The starting design was an antibody Fv modelled against a bacterial HicA family toxin from a type II toxin-antitoxin system. Its heavy chain lay over a largely hydrophobic patch, while its light chain met an exposed strand and an arginine-bearing helix.

Target sequence: MKLPRDLSGTEVARRLARHYGYRVTRTRGSHMTVTLTARGEDHQVTVPRHRDVRIGTLNAIIADVAAFLGLPKQAVCDTLFG

Starting design: VH: EVQLVESGGGLVQPGGSLRLSCAASGFTFSYYFMSWVRQAPGKGLEWVSVIWPRGDTYYADSVKGRFTISRHNSKNTLYLQMNSLRAEDTAVYYCARGPGYFEVWGQGTTVTVSS VL: DIVMTQSPSFLSASVGDRVTITCRASQGIFDNLAWYQQKPGKAPKLLIYAADELESGVPSRFSGSGSGTEFTLTISSLQPEDFATYYCQQAFNQQKLTFGQGTKLEIK

Structure prediction before any mutation:
Amino acid sequence: MKLPRDLSGTEVARRLARHYGYRVTRTRGSHMTVTLTARGEDHQVTVPRHRDVRIGTLNAIIADVAAFLGLPKQAVCDTLFG
Amino acid sequence: EVQLVESGGGLVQPGGSLRLSCAASGFTFSYYFMSWVRQAPGKGLEWVSVIWPRGDTYYADSVKGRFTISRHNSKNTLYLQMNSLRAEDTAVYYCARGPGYFEVWGQGTTVTVSS
Amino acid sequence: DIVMTQSPSFLSASVGDRVTITCRASQGIFDNLAWYQQKPGKAPKLLIYAADELESGVPSRFSGSGSGTEFTLTISSLQPEDFATYYCQQAFNQQKLTFGQGTKLEIK
Repeated sequence: MKLPRDLSGTEVARRLARHYGYRVTRTRGSHMTVTLTARGEDHQVTVPRHRDVRIGTLNAIIADVAAFLGLPKQAVCDTLFG
Repeated sequence: EVQLVESGGGLVQPGGSLRLSCAASGFTFSYYFMSWVRQAPGKGLEWVSVIWPRGDTYYADSVKGRFTISRHNSKNTLYLQMNSLRAEDTAVYYCARGPGYFEVWGQGTTVTVSS
Repeated sequence: DIVMTQSPSFLSASVGDRVTITCRASQGIFDNLAWYQQKPGKAPKLLIYAADELESGVPSRFSGSGSGTEFTLTISSLQPEDFATYYCQQAFNQQKLTFGQGTKLEIK
């Protein structure tokens, strides 16, 4: 799975919002949190607001989102970045 | 090209039932949240229901218990089963892609509930 | 439920005018707001998402701003094709989405 480099945390959050409905629920200093709720459970993703997301962190976010949505990791990658 | 096409609208008596279909093409249907949004004649937009890729469903209070959203992923088709229909359910029903930002809409199908 | 209230409900303007439509949420929604345009007999079209992000293919004369409870759609110079009804919509409560009542923009 190939992931983009130099993608800002804000851009990650915008793509999650656009495609999956993750919504901004908190901004604290240099970070923001986007949240999606299912089955009474909140799934939260926190990203830096003003800097790029490291590839390892981006991969972990994609895996976490995919698990929550019940989708293959590649499907989430294709939807967000394809 | 991403496309959504609704069908199944018509005239129905109060208390009746109707099933709407939405045929999806141009994208991997099973990966997306799908929604129904309706618009009564001369009125604004009202969100009706959403179904998640994994099958979670949510409904507006006005339709809860009467309408059922469902999907058949291998047929690329979204459904809305409408039971116990009332005059206030009269509307154009739109199929839309997404859970909250609706970037793709169908052309709508008209449901009229009248005696 | 999060009630979305648009102002004004009706607006009369001329080609070339700058137009501003306001949307108020009954509670804080951060930037989780969309704007749609709808012409008679047509499906709505997404203009703005996340309060200020312009949807692909939407002319740059459209812009959005605001956060929290107050949001604004601006058309910097009206074109003949911009006469339509505009709706705001909160995307904060994904289990109970709500739209504003609409703003009808008419030619003067």

Heavy-chain Phe33 and Trp52 gathered around target Leu69, light-chain Phe30 and Asn32 followed the strand around target Val24, and light-chain Glu53 and Glu55 paired with target Arg14 and Arg18, respectively. Numbering is sequential along each chain. All structures and effects of sequence changes were inferred from computational predictions, not measured.

## Round 1: heavy-chain 52

Heavy-chain Trp52Glu left predicted binding essentially unchanged and was not retained. Tryptophan had covered target Leu36, Thr37, Ala38, Phe68 and Leu69, whereas glutamate reached only Ala38. The contacts did not explain why this loss was tolerated.

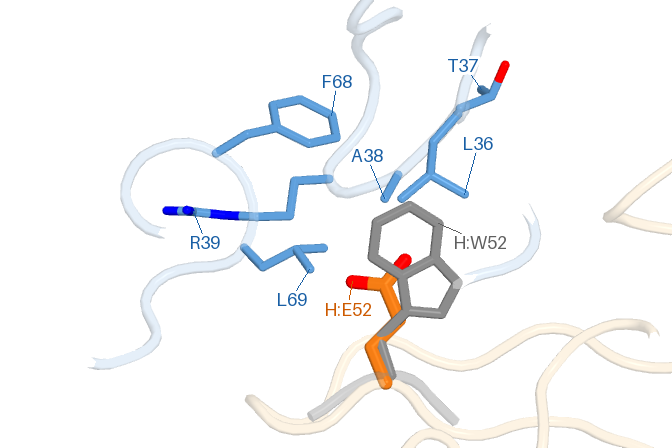
Heavy-chain Trp52Glu (old side chain gray, new orange) with target Leu36, Ala38 and Leu69 (blue). Only one of the repeated predictions is pictured each time, with dashes for its possible hydrogen bonds; a bond that most other predictions lack is treated as absent in the text.

## Round 2: heavy-chain 33, 99, 103; light-chain 95

Heavy-chain Phe33Ile, Pro99Leu and Glu103Asp, with light-chain Gln95Ser, strengthened the modelled interaction, and this variant became the parent sequence for subsequent substitutions. Heavy-chain Asp103 formed a salt bridge with target Arg18, which glutamate had only grazed. Heavy-chain Ile33 kept target Tyr20 but lost Leu69, heavy-chain Leu99 made only glancing contacts, and light-chain Ser95 gave up a hydrogen bond to the target Thr37 backbone. The salt bridge may have helped, but no substitution was isolated.

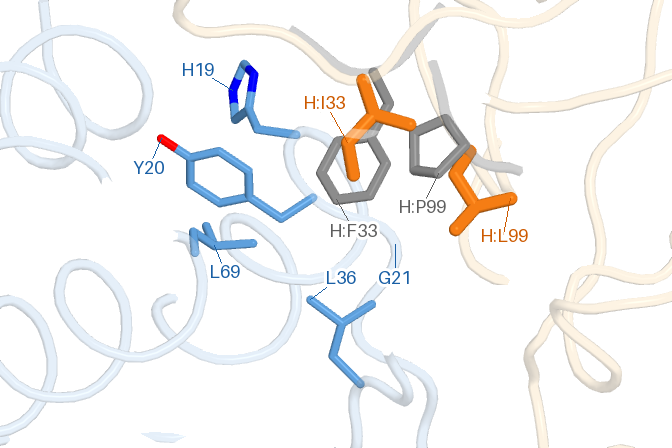
Heavy-chain Pro99Leu and Phe33Ile with target Tyr20, Gly21 and Leu69.

## Round 3: light-chain 49

Light-chain Tyr49Glu was predicted to impair binding severely. This framework tyrosine had rested against target Arg18. Glutamate formed salt bridges with target Arg14 and Arg18, but light-chain Asp31 and Ala50 lost their hold on Arg14. Another carboxylate in this acidic neighbourhood may have competed with existing partners.

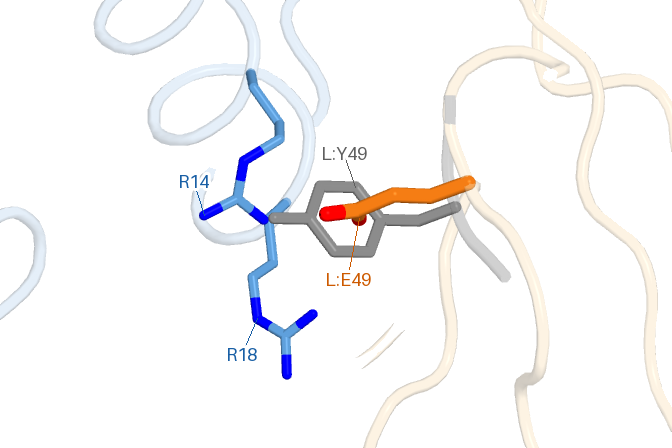
Light-chain Tyr49Glu with target Arg14 and Arg18.

## Round 4: heavy-chain 32, 53, 54; light-chain 50

The combination of heavy-chain Tyr32Phe, Pro53Ile and Arg54Thr with light-chain Ala50Gly weakened the modelled interaction. In the heavy chain, Phe32 kept target Thr79, Ile53 added target Tyr20, and Thr54 exchanged target Leu69 and Gly70 for Ala38 and Arg39. Light-chain Gly50, lacking alanine's methyl group, scarcely reached target Arg14. The cost could not be assigned to any one change.

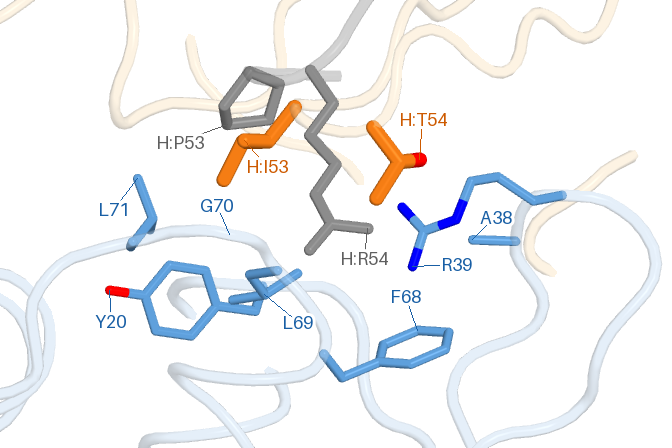
Heavy-chain Arg54Thr and Pro53Ile with target Tyr20, Arg39, Leu69 and Leu71.

## Round 5: heavy-chain 33

With heavy-chain Ile33Arg, the modelled interaction became weaker. Isoleucine had packed against target Tyr20, but arginine merely brushed it, and the Fv shifted. A long, charged side chain probably suited this hydrophobic site poorly.

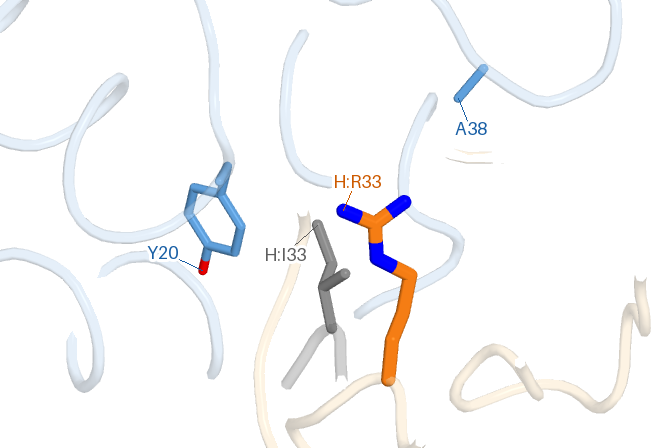
Heavy-chain Ile33Arg with target Tyr20 and Ala38.

## Round 6: heavy-chain 33, 54; light-chain 92, 94

Heavy-chain Ile33Phe and Arg54Ile, together with light-chain Phe92Tyr and Gln94Ile, were predicted to impair binding. In a shifted pose, heavy-chain Phe33 regained target Leu69 as heavy-chain Ile54 lost it. Light-chain Tyr92 and Ile94 still touched the target, but the hydrogen bonds from these positions to target Arg23 and Thr37 disappeared. The new nonpolar contacts apparently did not compensate.

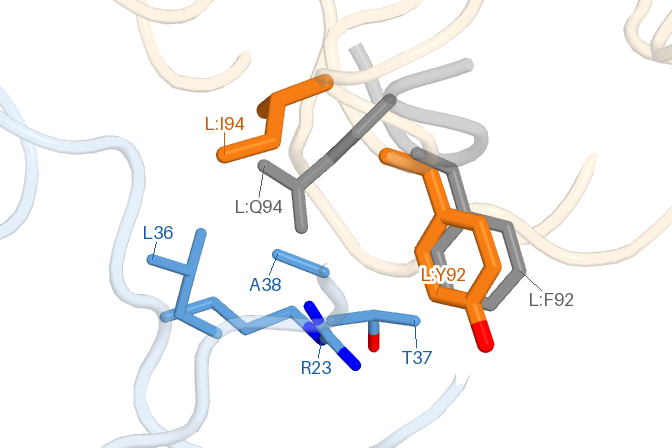
Light-chain Gln94Ile and Phe92Tyr with target Arg23 and Thr37, the parent superimposed on the new pose.

## Round 7: heavy-chain 54, 99, 103; light-chain 31

Heavy-chain Arg54Gly, Leu99Pro and Asp103Glu, with light-chain Asp31Ile, made the modelled interaction much weaker. The heavy-chain reversions stayed engaged, Pro99 against target Tyr20 and Glu103 salt-bridged to target Arg18, so that bridge did not require aspartate. Heavy-chain Gly54, however, lost packing against target Leu69 and Gly70, and light-chain Ile31 traded a salt bridge with target Arg14 for contact with Val24. Either loss could have contributed.

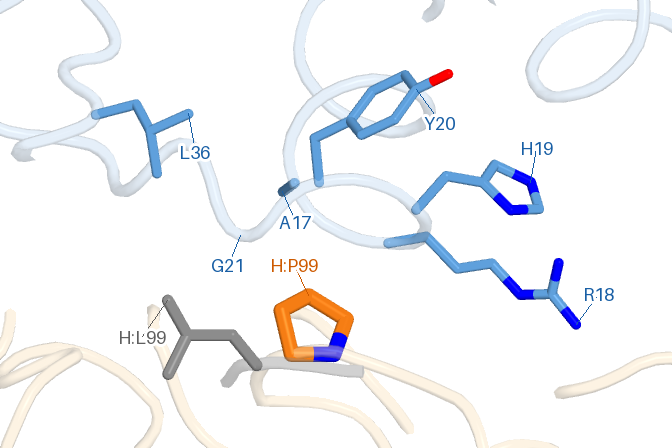
Heavy-chain Leu99Pro with target His19, Tyr20 and Gly21.

## Round 8: light-chain 32

Light-chain Asn32Asp sharply reduced predicted binding. Asparagine had packed against target Arg23 and Val24 and hydrogen-bonded to the Val24 backbone. Aspartate gained a salt bridge with Arg23 but lost Val24, and light-chain Phe30 partly left the strand. The amide's ability to donate a hydrogen bond probably mattered more than complementary charge.

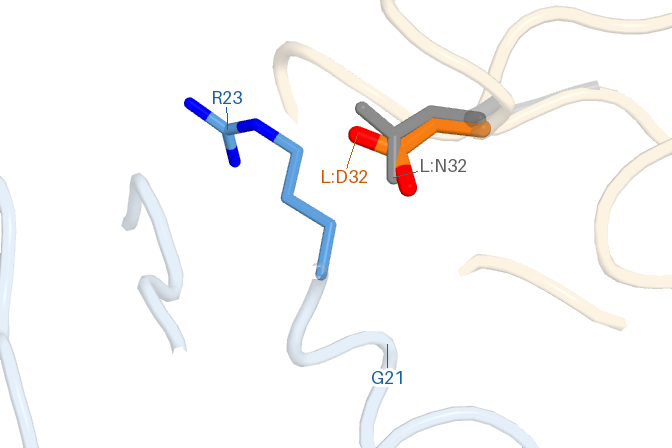
Light-chain Asn32Asp with target Gly21 and Arg23, the parent superimposed on the new pose.

## Round 9: heavy-chain 58

Heavy-chain Tyr58Arg made no appreciable difference to the modelled interaction and was not kept. Both side chains only skimmed target Thr37, Ala38 and Arg39, consistent with a peripheral position.

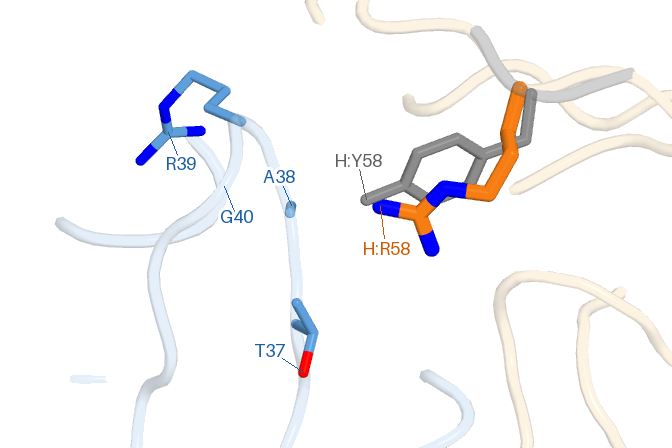
Heavy-chain Tyr58Arg with target Thr37 to Gly40.

## Round 10: light-chain 32

Light-chain Asn32Ile greatly weakened the modelled interaction. Isoleucine retained target Arg23 but, like aspartate, lost the packing and backbone hydrogen bond at Val24. Light-chain Phe30 again lost target Val24 and Arg26, suggesting that asparagine held this loop against the strand.

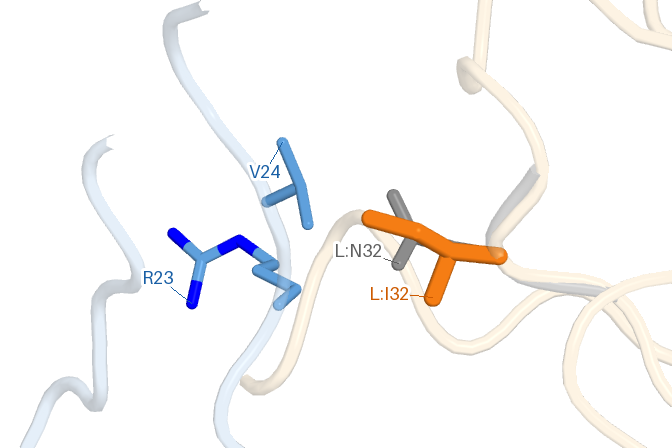
Light-chain Asn32Ile with target Arg23 and Val24.

## Round 11: heavy-chain 31; light-chain 50, 52, 92

Heavy-chain Tyr31Thr and light-chain Ala50Leu, Asp52Asn and Phe92Arg were together predicted to impair binding substantially. Heavy-chain Thr31 touched target Leu71 instead of Ala75. In the light chain, Leu50 moved from target Arg14 to Ala17, Asn52 lost the salt bridge to target Arg14, and Arg92 placed a positive charge beside target Arg23. Poorer charge complementarity was a plausible shared cause.

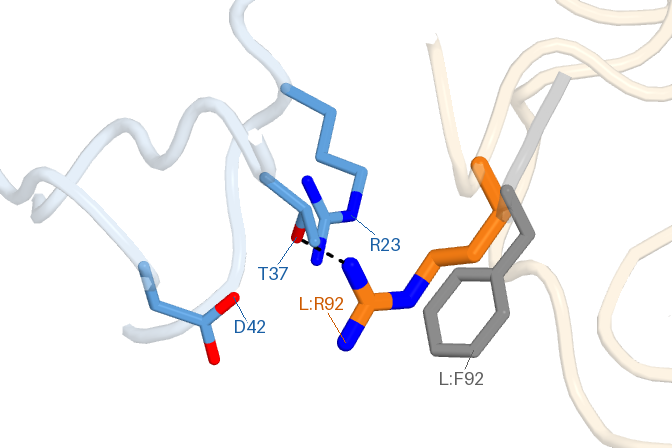
Light-chain Phe92Arg with target Arg23, Thr37 and Asp42, the parent superimposed on the new pose.

## Round 12: light-chain 31

Light-chain Asp31Glu was predicted to improve binding and entered the parent sequence. Glutamate preserved the salt bridge with target Arg14 and added packing against Val24. Its extra methylene group presumably provided the reach to do both.

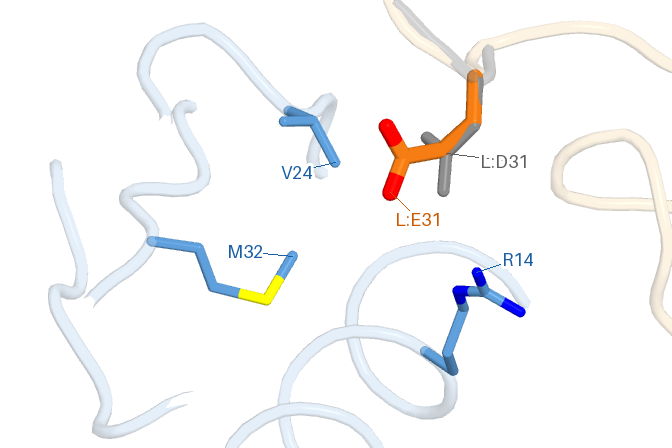
Light-chain Asp31Glu with target Arg14, Val24 and Met32.

## Round 13: light-chain 30

After light-chain Phe30Trp, the modelled interaction was weaker. Both rings lay along target Val24 to Thr27, so the contacts offered no clear explanation.

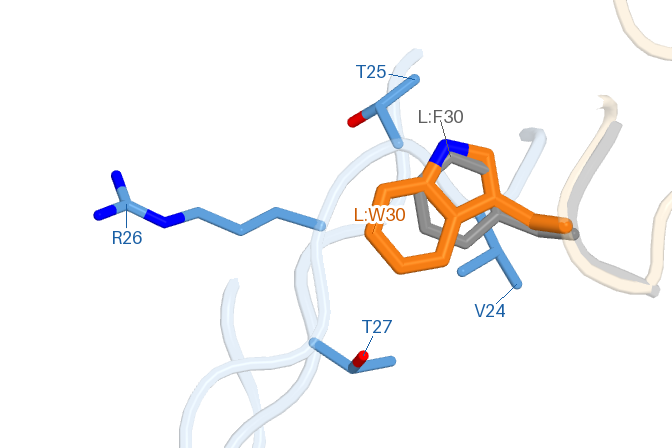
Light-chain Phe30Trp with target Val24 to Thr27.

## Round 14: heavy-chain 33, 54; light-chain 50, 92

Combining heavy-chain Ile33Leu and Arg54Thr with light-chain Ala50Asp and Phe92Tyr caused a large fall in predicted binding. Heavy-chain Leu33 lost target Tyr20, while heavy-chain Thr54 hydrogen-bonded to target Arg39 but lost Phe68 and Leu69. Light-chain Tyr92 lacked the backbone hydrogen bond to target Arg23. Light-chain Asp50 and Glu31 were both disengaged from target Arg14, recalling the added acid of round 3, although the individual effects could not be separated.

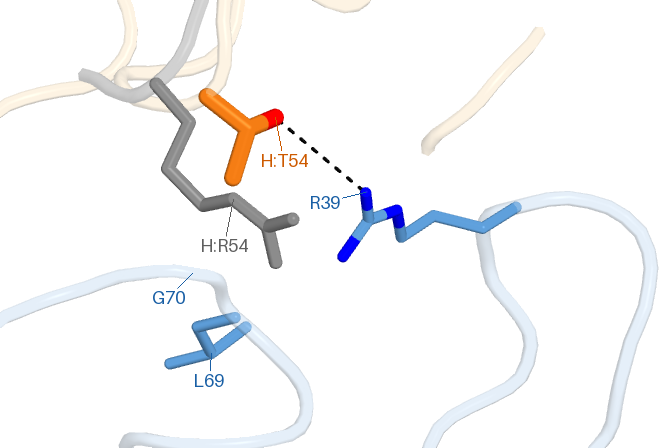
Heavy-chain Arg54Thr with target Arg39, Leu69 and Gly70, the parent superimposed on the new pose.

## Round 15: light-chain 92

Light-chain Phe92Ile was about neutral for predicted binding, and the parent sequence kept phenylalanine. Isoleucine packed against target Arg23 and preserved the hydrogen bond to it. That bond came from the binder's backbone, which may explain the tolerance, although the tyrosine and arginine variants had lost it.

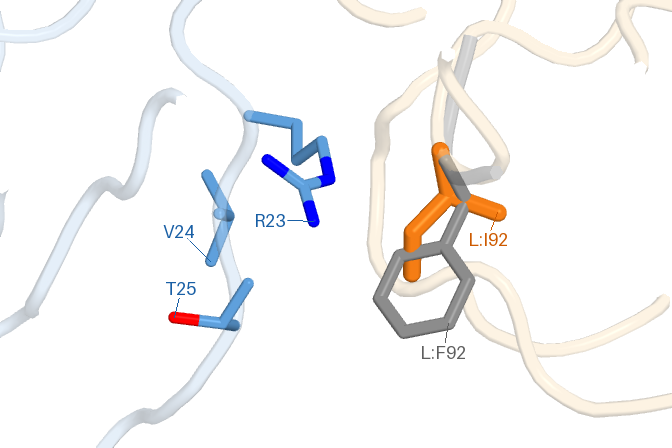
Light-chain Phe92Ile with target Arg23, Val24 and Thr25.

## Round 16: light-chain 31

Light-chain Glu31Lys left the modelled interaction far weaker. The salt bridge with target Arg14 and the packing against Val24 vanished, lysine found no stable partner, and the Fv shifted. Repulsion from Arg14 was a likely cause.

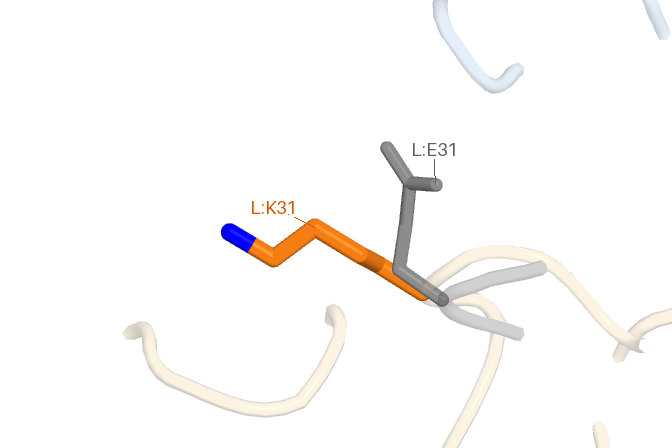
Light-chain Glu31Lys, with the parent superimposed on the new pose.

## Round 17: heavy-chain 31, 53; light-chain 32, 49

Heavy-chain Tyr31Phe and Pro53His, with light-chain Asn32Arg and Tyr49Glu, were predicted to impair binding greatly. The variant could not be placed reliably, so its contacts were unknown. Both light-chain positions had been sensitive to single substitutions, but the heavy-chain changes, at sites that had touched target Ala75 and Leu71, may also have contributed.

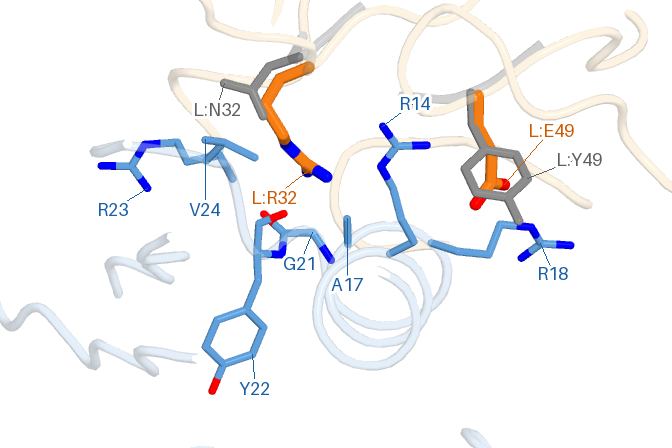
Light-chain Asn32Arg and Tyr49Glu with target Arg14, Arg18, Arg23 and Val24, the variant superimposed on the parent's pose.

## Round 18: heavy-chain 52

Heavy-chain Trp52Phe made the modelled interaction stronger and was retained. In this parent sequence, tryptophan had packed only against target Ala38, whereas phenylalanine also reached Leu36 and Leu69. Heavy-chain Tyr31 gained target Pro72, and heavy-chain Asp56 hydrogen-bonded to the target Arg39 backbone, although light-chain Gln94 lost target Gly21 and Leu36. The smaller ring may have fitted better between the leucines.

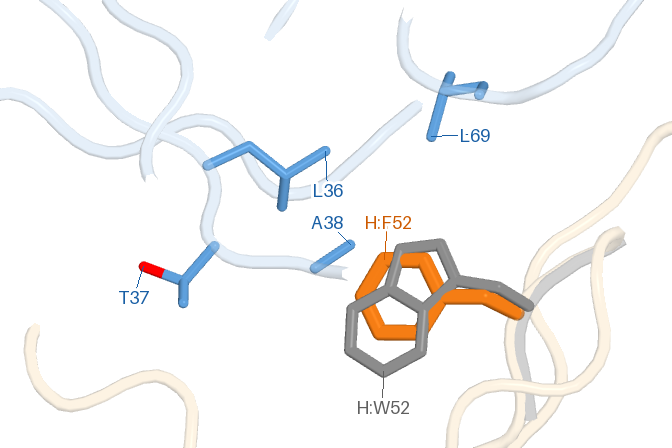
Heavy-chain Trp52Phe with target Leu36, Thr37, Ala38 and Leu69.

## The resulting design and the target's preferences

The best design emerged from round 18, with a confidently modelled interface and far stronger predicted binding than the start. It carried heavy-chain Phe33Ile, Trp52Phe, Pro99Leu and Glu103Asp, and light-chain Asp31Glu and Gln95Ser.

Final design: VH: EVQLVESGGGLVQPGGSLRLSCAASGFTFSYYIMSWVRQAPGKGLEWVSVIFPRGDTYYADSVKGRFTISRHNSKNTLYLQMNSLRAEDTAVYYCARGLGYFDVWGQGTTVTVSS VL: DIVMTQSPSFLSASVGDRVTITCRASQGIFENLAWYQQKPGKAPKLLIYAADELESGVPSRFSGSGSGTEFTLTISSLQPEDFATYYCQQAFNQSKLTFGQGTKLEIK

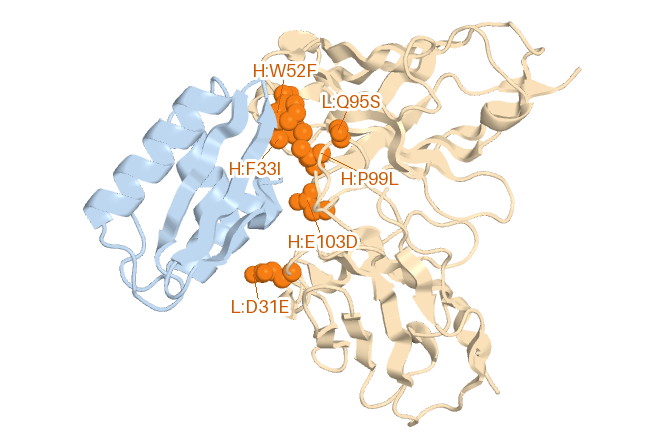
The final complex, with the target pale blue, the binder pale orange and side chains differing from the start as orange spheres.

The predictions favored acidic partners for the target's helical arginines: light-chain Glu31, Asp52 and Glu53 for target Arg14, and light-chain Glu55 and heavy-chain Asp103 for target Arg18. Along the strands, they favored light-chain Asn32 bonded to the target Val24 backbone, with light-chain Phe30 packed alongside and light-chain Phe92 and Gln94 hydrogen-bonded to target Arg23. Over target Tyr20, Leu36 and Leu69, the preferred design placed hydrophobic heavy-chain Ile33 and Phe52, although position 52 had tolerated glutamate in the starting background.

The predictions argued against positive charge at light-chain 31 or heavy-chain 33, a larger ring at light-chain 30, and loss of the amide at light-chain 32. They also disfavored indiscriminate addition of acids: at light-chain 32 and 49, new salt bridges came with the loss of existing contacts and much weaker modelled binding.